# Mutating a Minibinder Against a SnoaL-like Protein

The target was a bacterial SnoaL-like domain-containing protein. The site considered here spanned helices, strands and loops, and mixed nonpolar side chains with charged ones.

Target sequence: MKIELPEPLASYLAAEKITDTEVLERCFAKDATVRDEGQTYKGLEAIKSWKQASQAKYQYSIEPLSSSQEGQTVTLLARLTGNFPGSPVELSYTVVLVDDKIASLEIR

Starting minibinder, 84 residues: SRERMARALEEARRLYREALRYGERDPELGARYVREALRILRETFHDRLARYVAKRLMRERDYEYSRRKLEEFLRWAEEKVRAQ

The two are predicted to dock like this:
Amino acid sequence: MKIELPEPLASYLAAEKITDTEVLERCFAKDATVRDEGQTYKGLEAIKSWKQASQAKYQYSIEPLSSSQEGQTVTLLARLTGNFPGSPVELSYTVVLVDDKIASLEIR
Amino acid sequence: SRERMARALEEARRLYREALRYGERDPELGARYVREALRILRETFHDRLARYVAKRLMRERDYEYSRRKLEEFLRWAEEKVRAQ
């Protein structure tokens, strides 16, 4: 059974490789932010670099496990499976949507 | 630095040995040793996914599971120090 997610988030998660920068430009607002492990990446260029660095180091897939939405905020639990130590791991994504784009993404 | 990482690895290994020594008789104490080892590794090794794994495991209550995962983390950390 597939978890139903808003289009920009579904597209973001479905992208297995970030060699197509058009996907990120379609999913994220121009001034979007990503918070990941205490670091903040602002704007499309920083977000592209952040995503490419993650995938260059490890090969992993992201499986949505559950989601909920309250207003413009989507909370998603996902399982990451890959070649990193201690795989698999479950991570929580908090996503704020504005005008059908990801305005902020926080991974916990 | 390589030296900082090597010292952290050695201390985490010491804590792992303490967990093995006491953990079968006292899993709660063993788990405390495991959590402290994970804390040290997480503070010292800056790998994003490894840090997420360590953070998740520090909340784990199953001593045997967390101990086995710490062993995997230690092998990974050893490789990181060696590659420096």
């Amino acid at each position: 059974m597939k978890i139903e997610l808003p289009e920009p988030l579904a597209s973001y998660l479905a992208a297995e490789k970030i060699t197509d920068t058009e996907v990120l430009e379609r999913c994220f607002a121009k001034d979007a932010t990503v918070r990941d492990e205490g670091q903040t990446y602002k704007g499309l260029e920083a977000i592209k670099s952040w995503k490419q660095a993650s995938q260059a180091k490890y090969q992993y897939s992201i499986e949505p496990l559950s989601s909920s939405q309250e207003g413009q905020t989507v909370t998603l639990l996902a399982r990451l499976t890959g070649n990193f130590p201690g795989s698999p791991v479950e991570l929580s994504y908090t996503v704020v949507l504005v005008d059908d784009k990801i305005a902020s993404l926080e991974i916990r | 630095s390589r030296e900082r990482m090597a010292r952290a690895l050695e201390e985490a290994r010491r804590l792992y040995r303490e967990a093995l020594r006491y953990g079968e008789r006292d899993p709660e104490l063993g788990a405390r040793y495991v959590r402290e080892a994970l804390r040290i590794l997480r503070e010292t090794f800056h790998d994003r996914l490894a840090r997420y794994v360590a953070k998740r495991l520090m909340r784990e209550r199953d001593y045997e599971y967390s101990r086995r995962k710490l062993e995997e983390f230690l092998r990974w950390a050893e490789e990181k120090v060696r590659a420096q």

All structures and binding effects described here were computed, and none was measured. At each step, a script made one mutation in the incumbent, the best design up to that point. Residues belong to the binder unless marked as the target's.

## 1. E to D at position 72

E72, in helix 4, had no assignable contacts because the starting design could not be placed reliably on the target. Carrying aspartate, the binder was predicted to bind about as well as the incumbent, which stayed. The shorter acid left the placement unresolved.

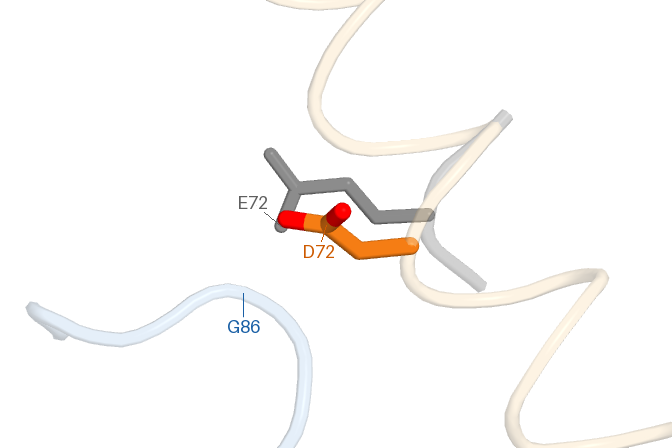
E to D at position 72, with the old side chain gray, the new one orange and target G86 blue. Here and below, any dashes link polar atoms that lie close in one sampled model; some don't hold up in repeat predictions, and the text doesn't count them.

## 2. V to F at position 53

The partners of V53, in helix 3, were likewise unknown. Phenylalanine was flagged as probably looser in predicted binding and was dropped. The complex remained uncertain, so no contact explained the cost of the larger side chain.

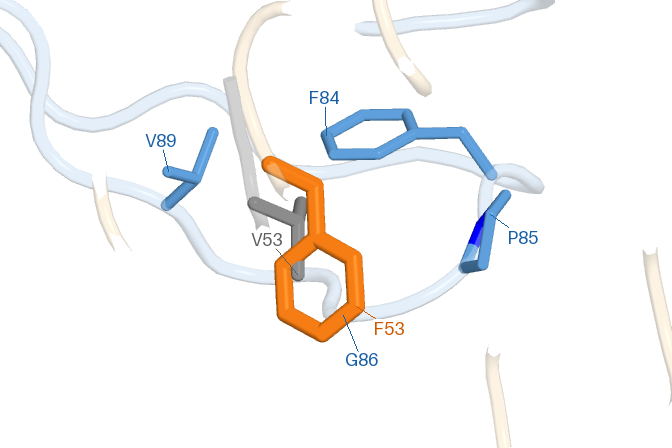
V to F at position 53, with target F84, P85, G86 and V89.

## 3. L to M at position 49

L49, also in helix 3, had no defined partners either. Under methionine, computed affinity went up, and the mutant became the incumbent. The binder now took a definite position, with M49 against target Y58, L80 and F84. A flexible, unbranched chain may have fitted this hydrophobic cluster better than branched leucine.

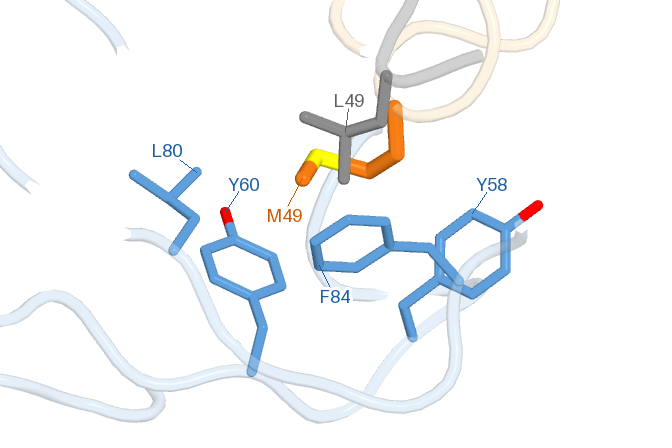
L to M at position 49, with target Y58, Y60, L80 and F84.

## 4. R to K at position 42

R42, in helix 2, formed a salt bridge with target E37. With lysine, the modelled interaction roughly matched the incumbent's, and arginine stayed. K42 found no lasting partner, suggesting that this bridge contributed little.

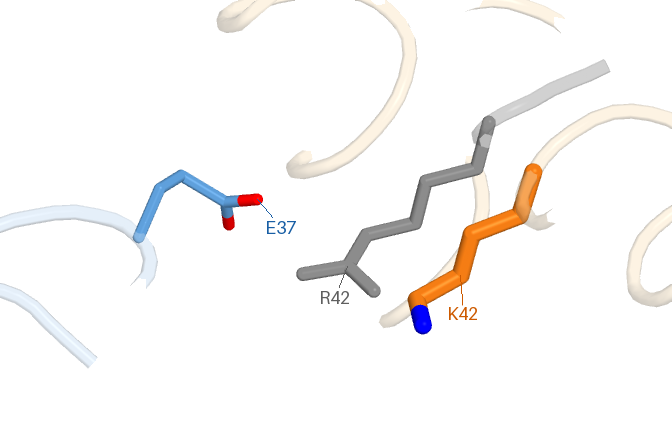
R to K at position 42, with target E37.

## 5. D to I at position 47

The loop residue D47 formed a salt bridge with target K57, and both hydrogen-bonded to and rested against target Y58. The prediction marked isoleucine as probably far looser, and it was rejected. The binder lost its defined placement, plausibly because a hydrocarbon could supply neither polar interaction.

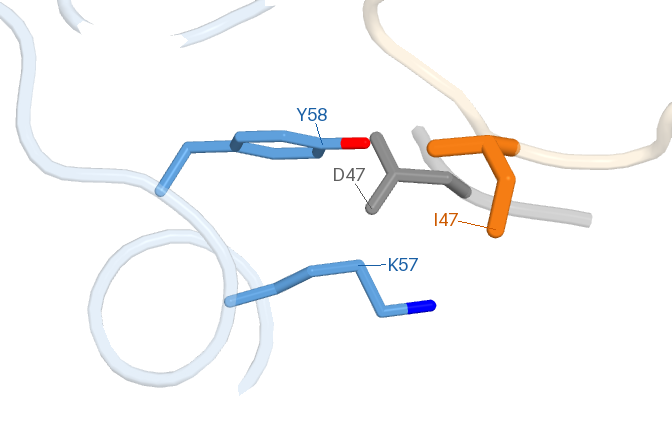
D to I at position 47, with target K57 and Y58.

## 6. K to H at position 55

K55, in helix 3, only grazed target E37 and R108. With histidine, expected affinity fell, so lysine was retained. The mutant could not be positioned with confidence, a result that lysine's marginal contacts did not explain.

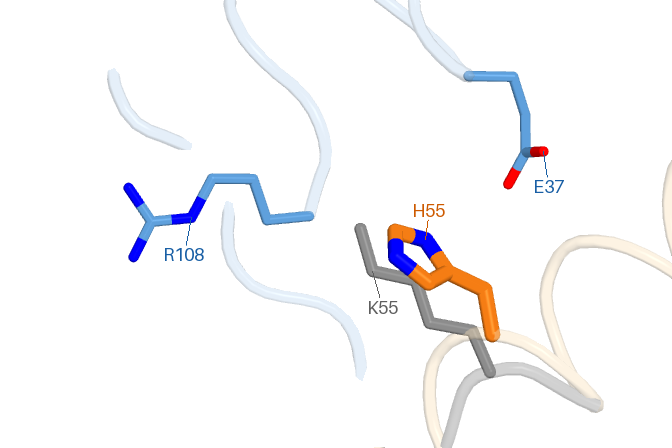
K to H at position 55, with target E37 and R108.

## 7. D to R at position 47

This mutation reversed the charge of D47, the partner of target K57 and Y58. Carrying arginine, the binder formed a much weaker predicted interaction than the incumbent and was discarded. No reliable arrangement emerged. A long cation beside target K57 probably replaced attraction with repulsion.

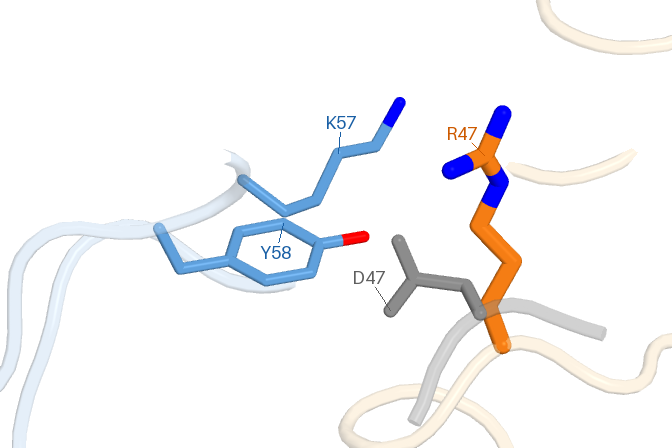
D to R at position 47, with target K57 and Y58.

## 8. V to A at position 53

In the incumbent, V53 lay against target F84, G86 and V89. Alanine was flagged as probably tighter in the model and was carried forward. A53 kept target F84 and G86 but lost target V89. Meanwhile, R48 gained a hydrogen bond to target S54, and M49 reached target S54 and Y60. The smaller side chain may have let helix 3 settle closer, benefiting its neighbours.

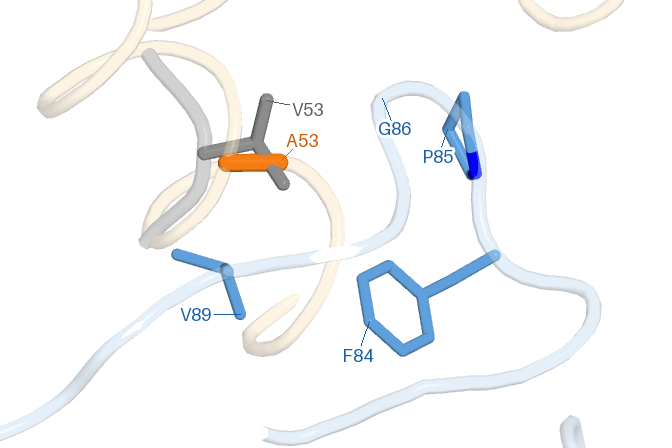
V to A at position 53, with target F84, P85, G86 and V89.

## 9. E to S at position 60

E60 sat in a loop without persistent target contact. Under serine, predicted affinity held about steady, and the incumbent stood. S60 was similarly unengaged, as suited a position outside the interface. M49 lost touch with target S54 at no evident cost.

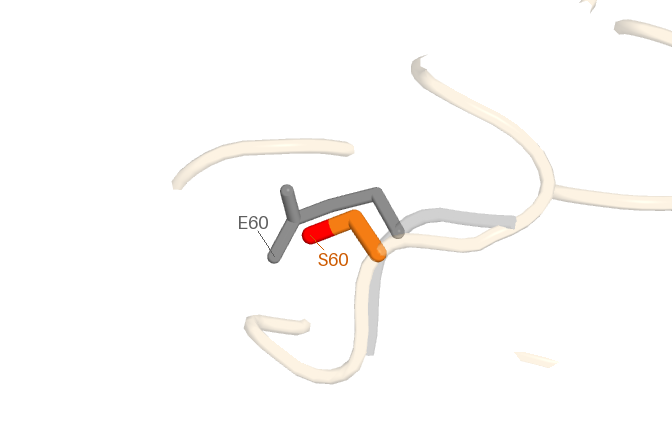
E to S at position 60, with no target residue near enough to be drawn.

## 10. R to K at position 51

R51, in helix 3, made a salt bridge with target E37. The lysine variant approximately equalled the incumbent in computed binding and was not adopted. K51 only brushed target E37, while R48 gained packing against target S54 and M49 lost it. As at position 42, an individual bridge to this glutamate appeared dispensable.

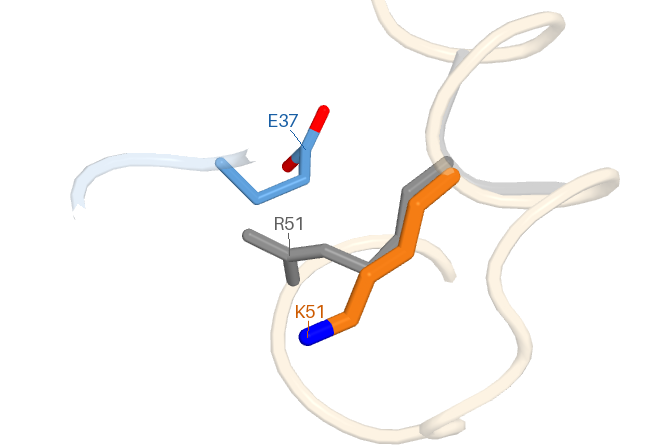
R to K at position 51, with target E37.

## 11. A to L at position 53

A53 nestled against target F84 and G86. Leucine registered as probably much looser in the prediction, and alanine stayed. The binder no longer had a dependable placement. Together with the phenylalanine and valine results, this suggested that the target loop left little room for bulk.

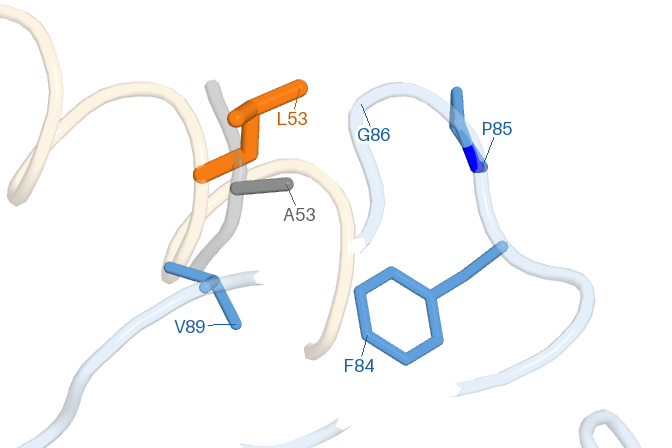
A to L at position 53, with target F84, P85, G86 and V89.

## 12. D to L at position 47

D47 still paired with target K57 and hydrogen-bonded to target Y58. With leucine, modelled affinity went down, and the mutation was rejected. L47 rested against target Q55 and Y58 without either polar bond, and M49 lost target S54. Packing alone apparently could not replace the carboxylate, consistent with the earlier substitutions here.

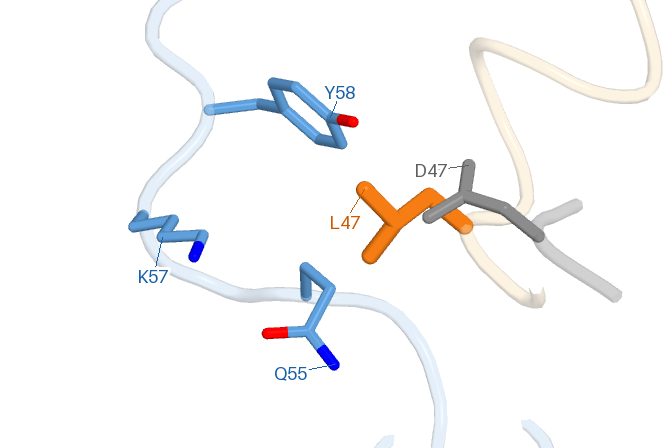
D to L at position 47, with target Q55, K57 and Y58.

## 13. R to F at position 48

R48, in helix 3, lay against target W50 and hydrogen-bonded to its backbone and to target S54. Carrying phenylalanine, the binder was predicted to bind far more weakly, so arginine remained. F48 merely leaned on target S54, and M49 lost target S54 and Y60. Y52 gained a hydrogen bond to the backbone of target I107 and contact with target R108, but these seemingly could not offset the lost hydrogen bonds and packing.

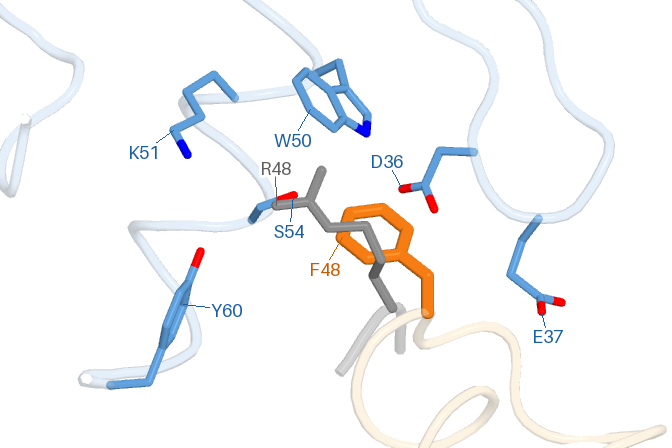
R to F at position 48, with target residues including D36, W50, K51 and S54.

## 14. A to G at position 50

The methyl group of A50, in helix 3, met target P85. Glycine was flagged as probably far looser in computed binding and was set aside. G50 scarcely reached the proline. Both the lost packing and glycine's low helix propensity may have contributed.

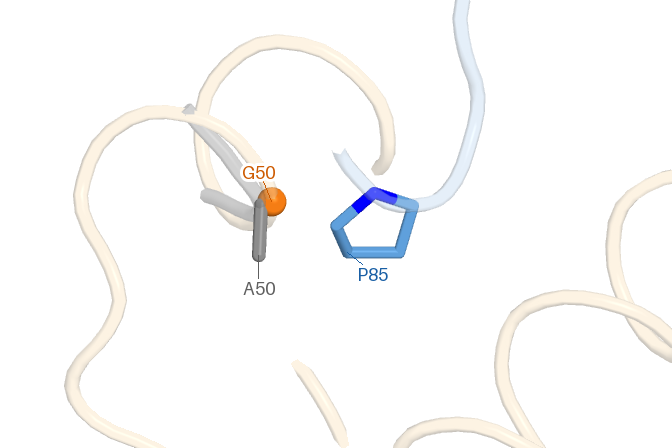
A to G at position 50, with target P85.

## 15. R to F at position 56

R56, in helix 3, contacted target V89 and hydrogen-bonded to the backbone of target E90. Under phenylalanine, predicted affinity rose, giving a new incumbent. F56 lay across target V89 and E90 without the hydrogen bond. Elsewhere, R48 came near the like-charged target K51, and M49 lost target S54. An aromatic ring probably covered this strand more favorably than a flexible, charged chain.

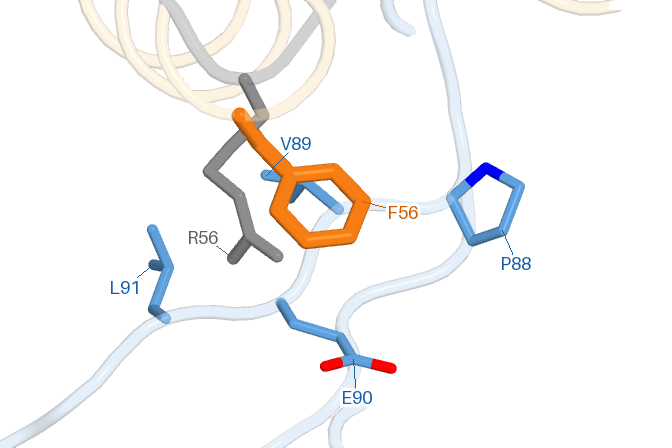
R to F at position 56, with target P88, V89, E90 and L91.

## 16. R to E at position 48

R48 now formed a salt bridge with target D36, packed against target W50 and S54, hydrogen-bonded to that serine and lay near target K51. With glutamate, the modelled interaction was far weaker than the incumbent's, and the mutation was dropped. E48 held no stable contact. M49 also lost target L80, while E72 and W76 lost their hydrogen bonds to the target's G86 backbone and Y58, respectively. Lost reach and hydrogen bonding, perhaps with repulsion from target D36, seemingly outweighed any attraction to target K51.

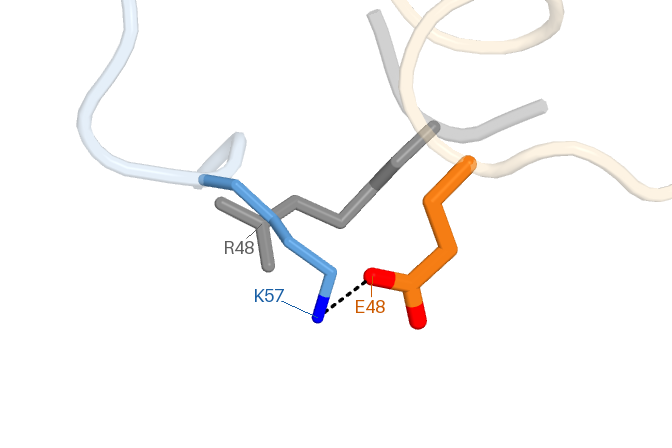
R to E at position 48, with the old binder overlaid on the new pose and target K57 drawn.

## 17. F to E at position 56

F56 covered target V89 and E90. The prediction marked glutamate as probably much looser, and phenylalanine stayed. E56 touched target V89 and restored the backbone hydrogen bond to target E90, but placed its charge near that acid. M49 regained target S54, and R48 no longer lay close to target K51. Repulsion between the acids and loss of the ring likely dominated.

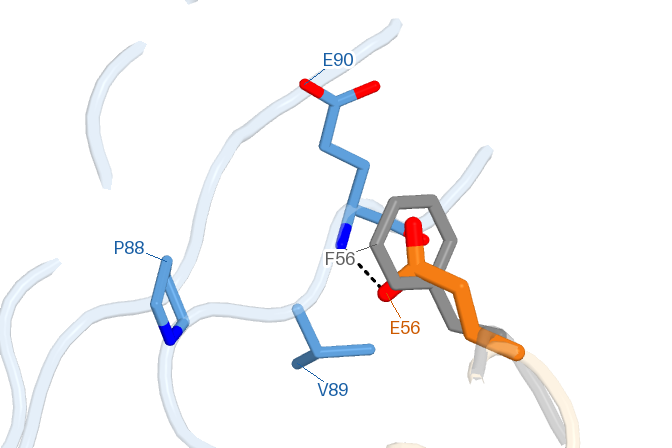
F to E at position 56, with target P88, V89 and E90.

## The resulting design and the target's preferences

The best design combined L to M at position 49, V to A at position 53 and R to F at position 56. It had a confidently modelled interface and was predicted to bind far better than the start.

Final sequence: SRERMARALEEARRLYREALRYGERDPELGARYVREALRILRETFHDRMARYAAKFLMRERDYEYSRRKLEEFLRWAEEKVRAQ

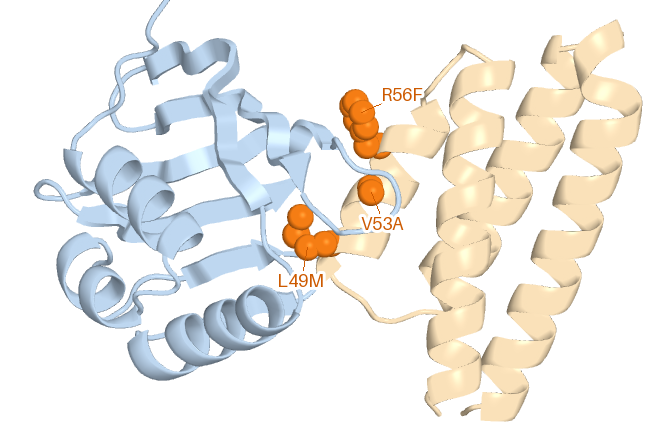
The final complex, with the target pale blue, the binder pale orange and the mutated side chains as orange spheres.

The predictions favored an interface centred on helix 3. They preferred flexible, hydrophobic methionine at position 49, against target Y58, Y60, L80 and F84, and an aromatic ring at position 56, over target V89 and E90. Alanine suited positions 50 and 53, facing the target's F84 to G86 loop. The favored polar anchors were aspartate at position 47, for target K57 and Y58, and arginine at position 48, for target D36, W50 and S54.

Y52 and the helix 4 residues K69, F73 and W76 also met the target, but their preferences went untested. Lysine at position 42 or 51 and serine at position 60 made little predicted difference. The predictions disfavored hydrophobic or positive replacements at position 47, phenylalanine or glutamate at 48, glycine at 50, bulk at 53, histidine at 55 and negative charge at 56.